Designing a helical minibinder against a DUF2187 domain-containing protein

The binder covers a patch of strands, loops and a short stretch of helix on a DUF2187 domain-containing protein from Lactobacillaceae. Methionines and leucines give this surface a hydrophobic core, with acidic side chains and exposed backbone around them. None of the binders here has been made or assayed, so all structures and binding effects are predictions.

Target sequence, possibly one domain of the protein: MSELIPQECDVVILKTGERVGLMDQLDETHFLPDYGVETPEQEEKTMAMMPISIDDIEKVVYRPKGTLK

Starting binder, 77 residues: SARREREERLKMLREALEFYKQLWRDALKKVEASGGKSPAEKMRLLMLTDIVKKIKIEIRRVERELAAIEAAEAASH

This is the structural model for those sequences.
Amino acid sequence: MSELIPQECDVVILKTGERVGLMDQLDETHFLPDYGVETPEQEEKTMAMMPISIDDIEKVVYRPKGTLK
Amino acid sequence: SARREREERLKMLREALEFYKQLWRDALKKVEASGGKSPAEKMRLLMLTDIVKKIKIEIRRVERELAAIEAAEAASH
Repeated sequence: MSELIPQECDVVILKTGERVGLMDQLDETHFLPDYGVETPEQEEKTMAMMPISIDDIEKVVYRPKGTLK
Repeated sequence: SARREREERLKMLREALEFYKQLWRDALKKVEASGGKSPAEKMRLLMLTDIVKKIKIEIRRVERELAAIEAAEAASH
């Protein structure tokens, strides 16, 4: 129903079906993926991921309320 | 104080983040202008990506430390 434009801090589903957070928006169309950084394993995966294009995002599935500004 | 030190560190990290993000955007334009045929520009783009990731991860770490400080202060009064 809602067609949100992806932004920093959103959780999205990629066209591959993978669920990932958006750590940072690099430019209008590119984001750093976020798998978490609380454990070394999470950090390693997050550091290994390439930036994703907005064209690779299927939909936004969660938007934290505290990030509206 | 621990709170002020972390707030100052966040300010510095956020300024660095914006600086390296701009370098990243400029590097992407050069890679695109070369049609992906410049190994040096591709390498620079990858290095800048790593730098931006590391800065953002550190920002999140410091933000978590600040949140813990605020929670401890609220619990004590």

From the binder's first helix, Lys21, Trp24 and Arg25 meet the target around Asp24, Leu26 and Asp27. From its second helix, Lys53 and Ile57 lie against target Met47, while Lys56 and Arg60 pair with acidic target residues. Each variant is made from the current lead, the best design so far, which is initially the starting binder.

1. W24H/V52Y/R64H changes both helices. Binder Trp24 rests on target Leu26, His30 and Pro51, Val52 sits against target Leu26 and Leu32, and Arg64 grazes target Glu38. The variant is predicted to engage the target far less strongly than the current lead, and it has no reliable bound position. Shrinking one hydrophobic side chain and enlarging another may spoil the fit around target Leu26, though no single change can be blamed.

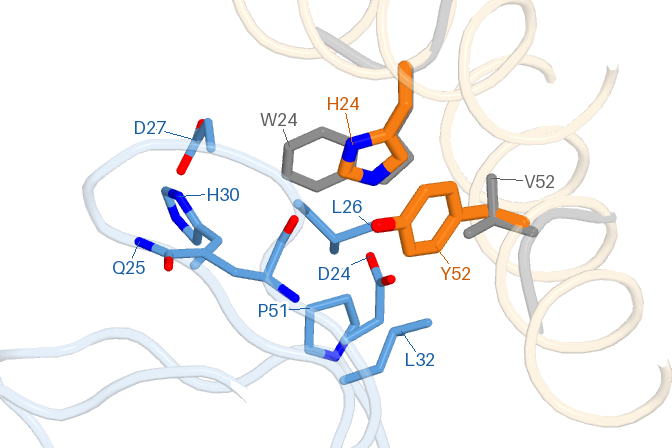
W24H and V52Y overlaid on the earlier pose near target Leu26, His30, Leu32 and Pro51, with old side chains gray, new ones orange and target residues blue. In every panel, a dashed line is a polar contact in that particular model; the text goes by what most predictions agree on, which may be fewer bonds.

2. K21F/R64E replaces two basic residues. Binder Lys21 forms a salt bridge with target Asp24, hydrogen-bonds to the backbone of target Gln25 and leans on target Leu26, while Arg64 is peripheral. One would expect this variant to bind much more weakly than the current lead. No convincing complex emerges, perhaps because phenylalanine cannot make lysine's polar contacts and glutamate adds negative charge near an acidic surface.

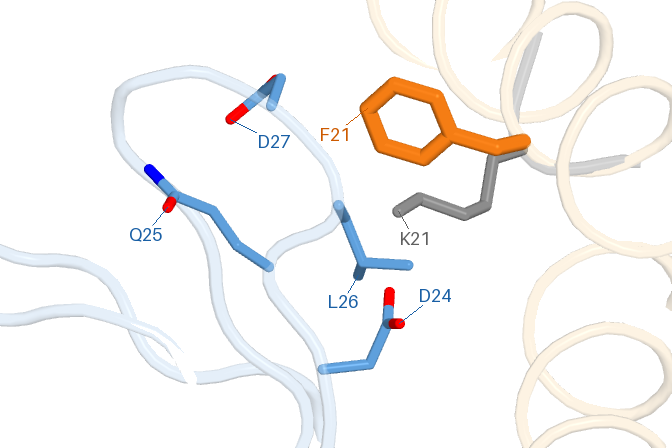
K21F overlaid on the earlier pose beside target Asp24, Gln25 and Leu26.

3. R25E/K56R reverses one charge and reshapes another. Binder Arg25 hydrogen-bonds to the backbone of target Leu26 and touches Asp27, while binder Lys56 bridges target Glu8 and Asp24 and lies against Met23. Incorporating both changes is predicted to reduce affinity sharply, and the binder's placement becomes uncertain. Glutamate may be repelled by target Asp27, and arginine's broader tip may fit poorly where lysine sits.

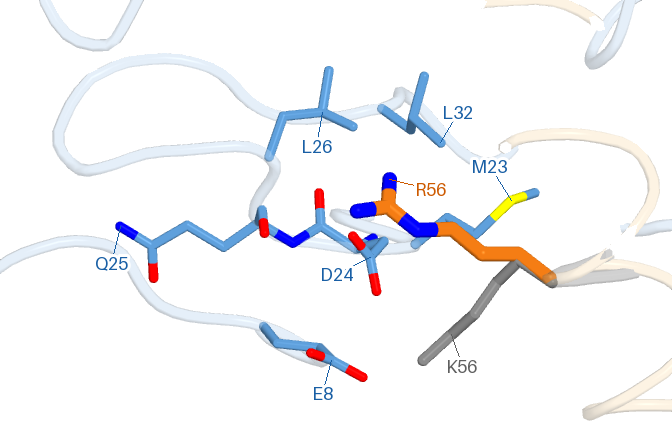
K56R overlaid on the earlier pose near target Glu8, Met23 and Asp24.

4. K21H/I57A/R64Y alters the lysine paired with target Asp24, the outlying binder Arg64, and binder Ile57, which nestles among target Met23, Val37 and Met47. Predicted affinity turns out far lower, with no dependable binding geometry. Histidine is shorter than lysine and mostly uncharged, so it probably gives up the salt bridge, while alanine would leave a gap between the methionines.

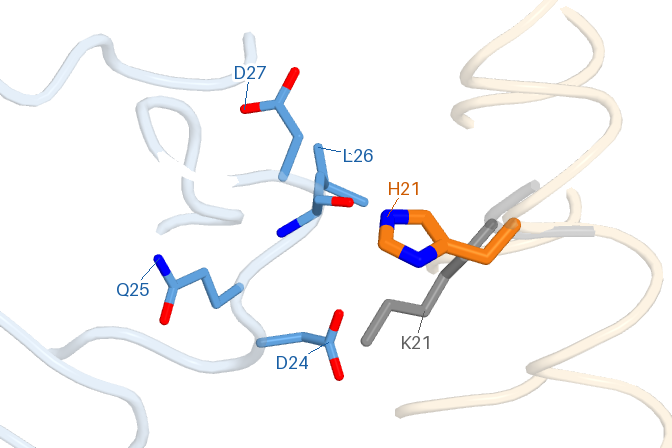
K21H overlaid on the earlier pose beside target Asp24, Gln25 and Leu26.

5. P39S/R60F changes binder Pro39, which has no lasting target contact, and Arg60, which forms a salt bridge with target Asp34. For this variant, computed affinity falls steeply and the binder finds no clear seat. A rigid aromatic ring may be a poor replacement next to that carboxylate, although losing the proline could also affect the second helix.

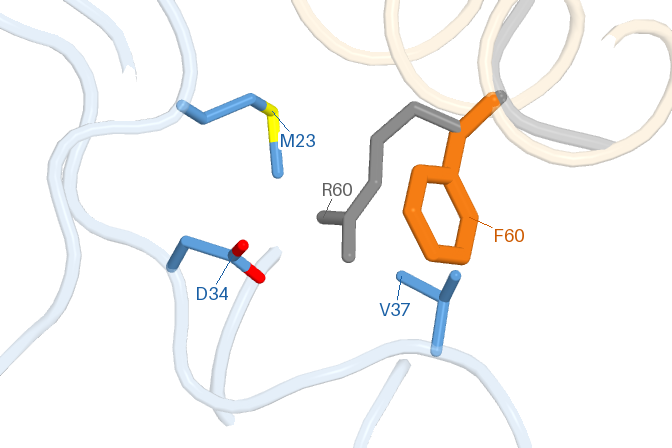
R60F overlaid on the earlier pose near target Met23, Asp34 and Val37.

6. W24K/R60V removes the binder's tryptophan over target Leu26 and its arginine opposite target Asp34. The prediction marks this as probably a much worse binder, and its contacts cannot be assigned. Lysine lacks the ring's flat surface and valine is short and uncharged, so both helices plausibly lose their footing.

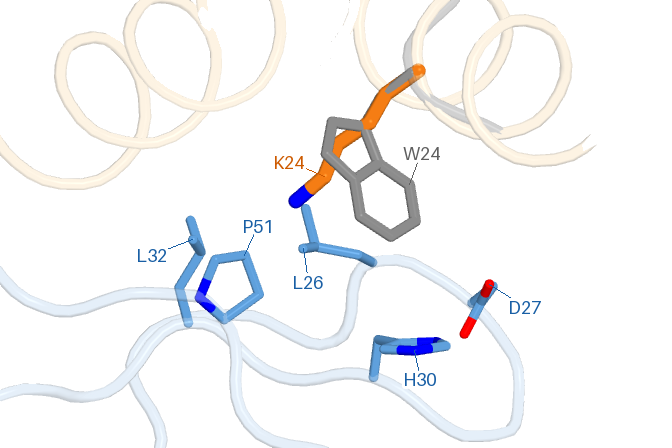
W24K overlaid on the earlier pose near target Leu26, His30 and Pro51.

7. T49M/K56R/R64A changes binder Thr49, which touches target Pro51, along with the lysine between target Glu8 and Asp24 and the peripheral binder Arg64. The variant is modelled as engaging the target far less strongly than the current lead, without a settled orientation. It shares K56R with variant 3, which casts suspicion on that change without isolating it.

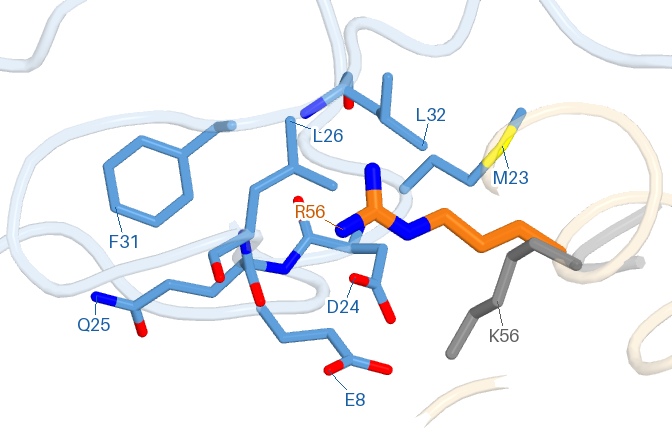
K56R overlaid on the earlier pose among target Glu8, Met23, Asp24 and Leu32.

8. R25Q changes only the binder arginine that reaches the backbone of target Leu26 and lies against Asp27. One would expect this variant to bind more weakly than the current lead, and its bound position is uncertain. Glutamine can still donate hydrogen bonds, so arginine's reach or its positive charge near target Asp27 is likely what matters.

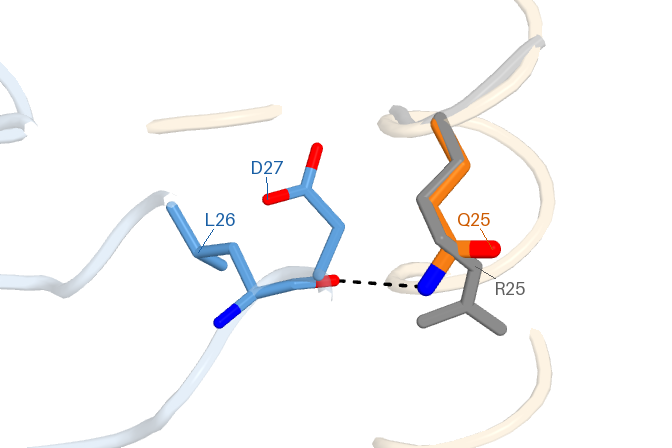
R25Q beside target Leu26 and Asp27.

9. K54R exchanges one basic residue for another where binder Lys54 rests on target Met47. Incorporating it is predicted to boost affinity. Arg54 keeps the same partner, so the contacts offer little explanation, though its flat guanidinium group may cover the methionine better. This variant becomes the current lead.

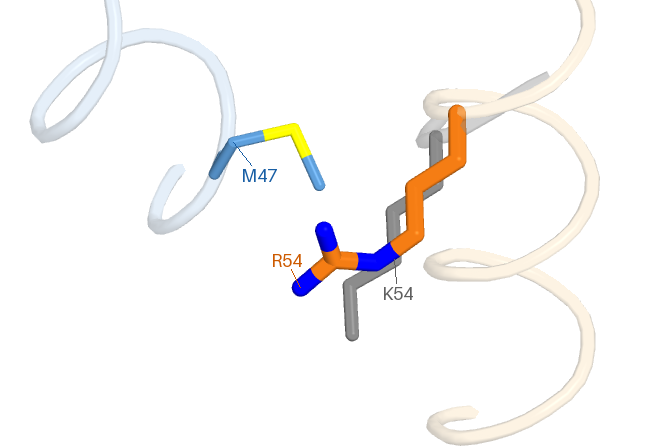
K54R beside target Met47.

10. L17H/E63M/A67D changes binder Leu17, which just brushes target Asp24, and binder Glu63 and Ala67, which have no steady partners. Computed affinity turns out higher. His17 hydrogen-bonds to target Asp24, Met63 skims target Leu68, and Asp67 remains free. Elsewhere, binder Arg60 gains contact with target Met23, but Val52 leaves target Leu32, and target Asp24 loses its packing with binder Lys21 and its salt bridge with binder Lys56. The new hydrogen bond may explain the gain, but the changes are not separated, and all three are carried forward.

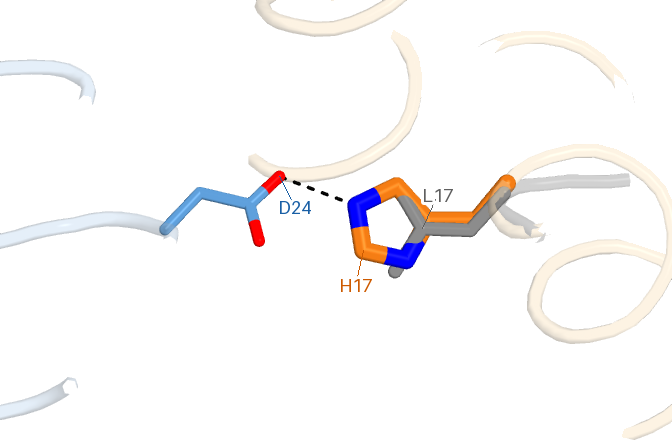
L17H beside target Asp24.

11. T49I puts a larger, nonpolar side chain where binder Thr49 meets target Pro51. Predicted affinity falls relative to the current lead. Ile49 keeps that contact and adds target Leu32, so the contacts do not explain the loss. Extra hydrophobic contact is apparently not enough in this arrangement, and the threonine stays.

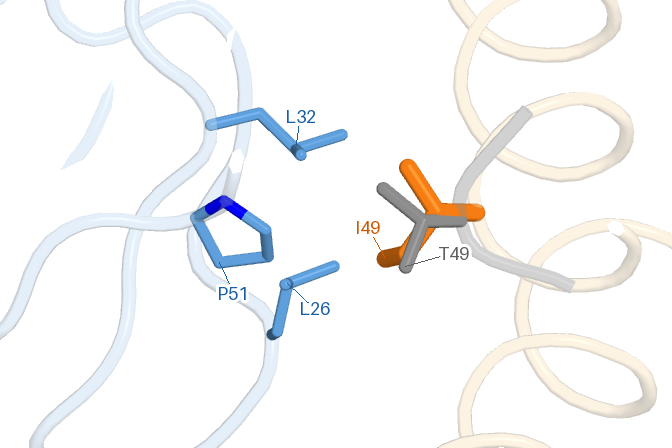
T49I near target Leu26, Leu32 and Pro51.

12. R25T/R64V replaces binder Arg25, at target Leu26 and Asp27, and binder Arg64, now in glancing contact with target Val37. By prediction this is probably a far poorer binder, with no well-defined complex. As with glutamate and glutamine at position 25, the loss of a long, positive side chain may be responsible. Both new residues are also beta-branched, which helices tend to disfavor.

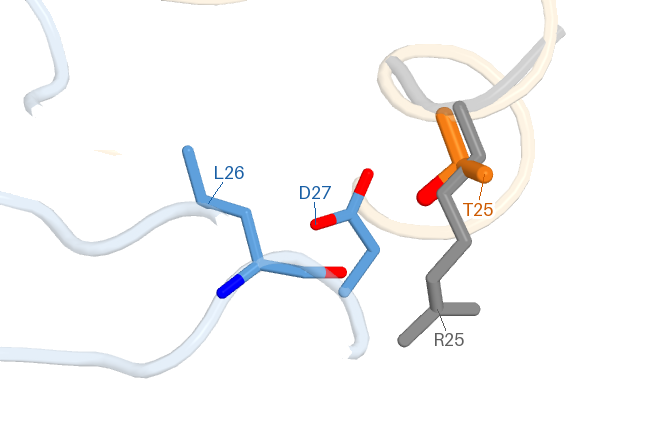
R25T overlaid on the earlier pose beside target Leu26 and Asp27.

13. R60M changes binder Arg60, which in the current lead lies on target Met23 and pairs with target Asp34. The variant is predicted to engage the target much less strongly and cannot be placed with confidence. The salt bridge seems to be lost without compensation in this background.

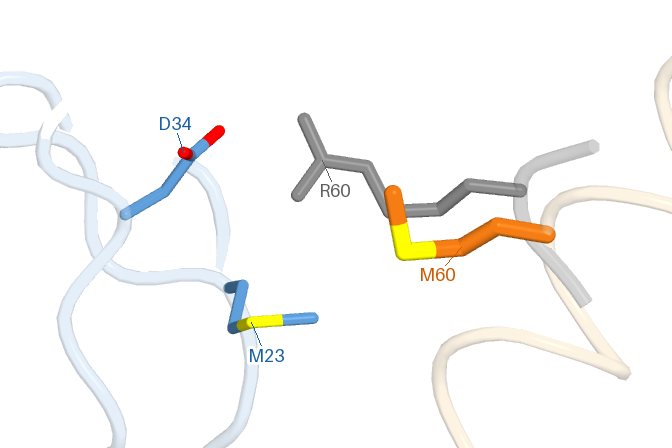
R60M near target Met23 and Asp34.

14. K11R/L46R changes binder Lys11, which makes no regular contact, and Leu46, which sits against target Met50. One would expect this variant to bind more tightly than the current lead. Arg46 still touches target Met50 and adds hydrogen bonds to the backbone of target Met47 and Ala48, while Arg11 stays unengaged. The contacts point to L46R, whose long side chain can both pack and donate hydrogen bonds, although it is not tested alone. Both changes join the current lead.

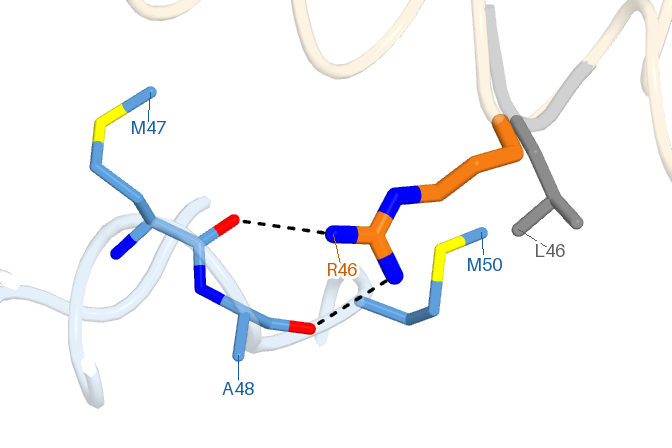
L46R beside target Met47, Ala48 and Met50.

15. R60M is now made in the updated lead, where binder Arg60 still pairs with target Asp34. Incorporating it is expected to reduce affinity. The binder shifts, and Met60 settles on target Cys9, Gly21, Leu22 and Met23. Binder Lys53 gains a hydrogen bond to the backbone of target Ala48, and Met63 reaches target Cys9. Binder Lys21 moves against target Asp24 but leaves Gln25 and Leu26, and binder Trp24 leaves target His30. The new packing apparently does not repay what is lost, and the change is not kept.

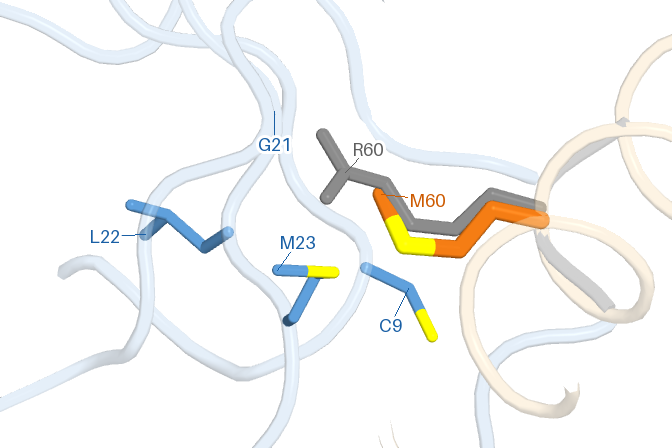
R60M near target Cys9, Gly21, Leu22 and Met23, with the old binder overlaid on the new pose.

16. T49I/R60M replaces both the binder threonine on target Pro51 and the arginine paired with target Asp34. Predicted affinity turns out higher than that of the current lead. The binder again shifts, with Met60 on the same patch and the same first-helix contacts lost. Ile49 now lies on target Met49, binder Asp50 meets target Met47, Ile57 meets target Asp34, and Lys53 bonds to the backbone of target Ala48. Only T49I separates this from variant 15, so isoleucine helps alongside Met60, probably because the shift offers it a different partner than in variant 11. Both changes are carried forward.

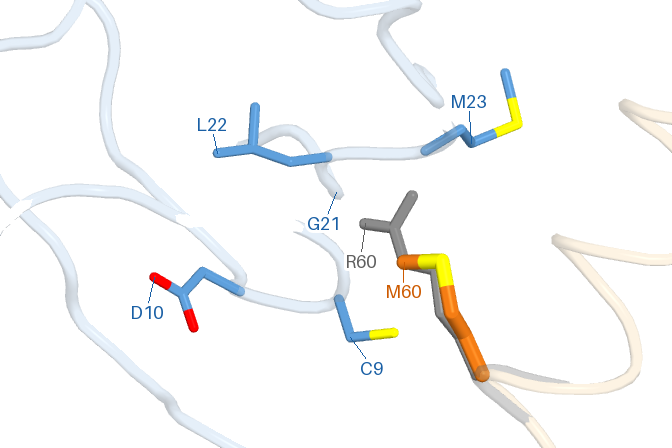
R60M near target Cys9, Asp10, Gly21, Leu22 and Met23, with the old binder overlaid on the new pose.

17. A2L/K42R changes binder Ala2 in the first helix and Lys42 in the second, neither of which holds a target contact. For this variant, modelled affinity falls far below that of the current lead. No trustworthy complex results, and the contacts give no reason why.

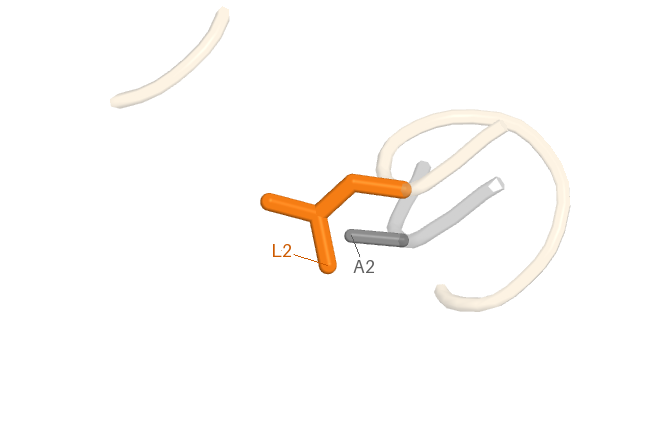
A2L, with no target residue close enough to draw.

18. A2L alone enlarges the same noncontacting alanine near the binder's amino terminus. The forecast is probably a much worse binder, again without a defined placement. A2L is thus enough for a large predicted loss without K42R, but the interface does not explain it.

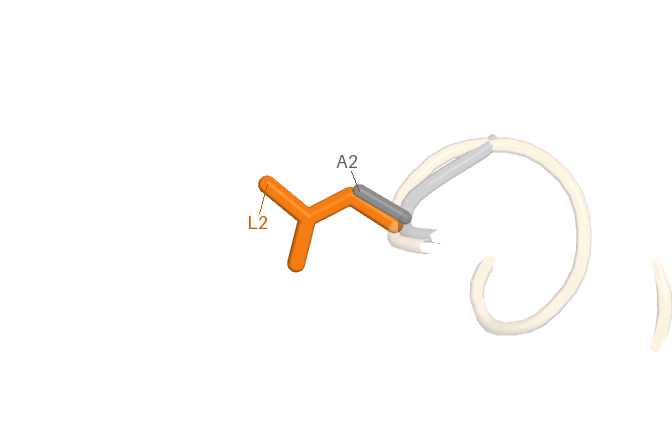
A2L overlaid on the earlier pose, with no target residue in range.

19. E65D shortens binder Glu65, a second-helix residue with no consistent target partner. The variant is predicted to engage the target far less strongly than the current lead, and its position is unresolved. No contact accounts for this, though aspartate favors helices less than glutamate and might unsettle the neighboring interface residues.

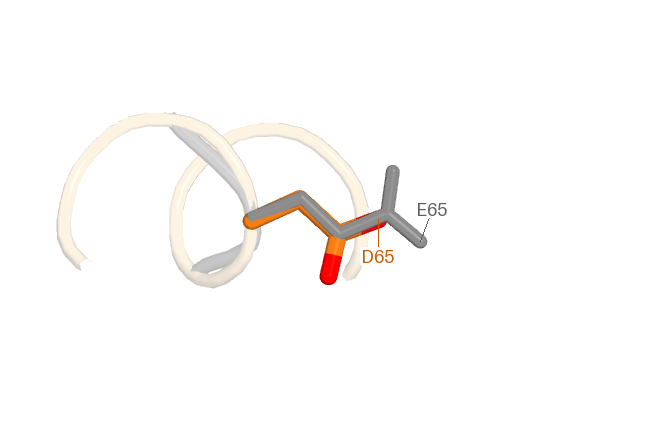
E65D overlaid on the earlier pose, with no target residue nearby.

The best design is variant 16, which carries K11R/L17H/L46R/T49I/K54R/R60M/E63M/A67D. It is predicted to bind far better than the starting binder, through a confidently modelled interface.

Final binder: SARREREERLRMLREAHEFYKQLWRDALKKVEASGGKSPAEKMRLRMLIDIVKRIKIEIMRVMRELDAIEAAEAASH

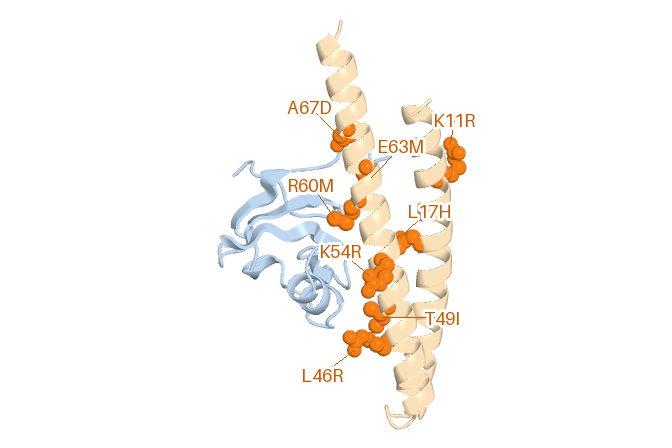
The whole final complex, with the target pale blue, the binder pale orange and side chains that differ from the start as orange spheres.

The predictions favor a binder that meets the target's acidic residues and exposed backbone with basic side chains and hydrogen-bond donors. Binder His17 and Lys21 share target Asp24, Lys56 pairs with target Glu8, and Arg54 pairs with target Glu43. Binder Arg46 and Lys53 hold the target backbone between Thr46 and Ala48.

For the hydrophobic surface, they favor binder Trp24 on target Leu26, Ile57 on target Met23, and the combination of Ile49 on target Met49 with a flexible Met60 beside target Cys9 and Leu22. Those two changes are favored together, whereas each alone lowers predicted affinity. Farther along, binder Met63, Arg64 and Asp67 meet the target's tail from Tyr62 to Thr67, though their separate contributions are untested.

The predictions argue against replacing binder Arg25 with a shorter neutral or acidic residue, even though it has no steady contact in the final complex, and against removing Arg60 without compensating packing. Changes to binder Lys21, Trp24, Val52, Lys56 and Ile57 appear only in unfavorable combinations, so these residues are best kept. Positions outside the interface also need care, since A2L and E65D each bring a large predicted loss.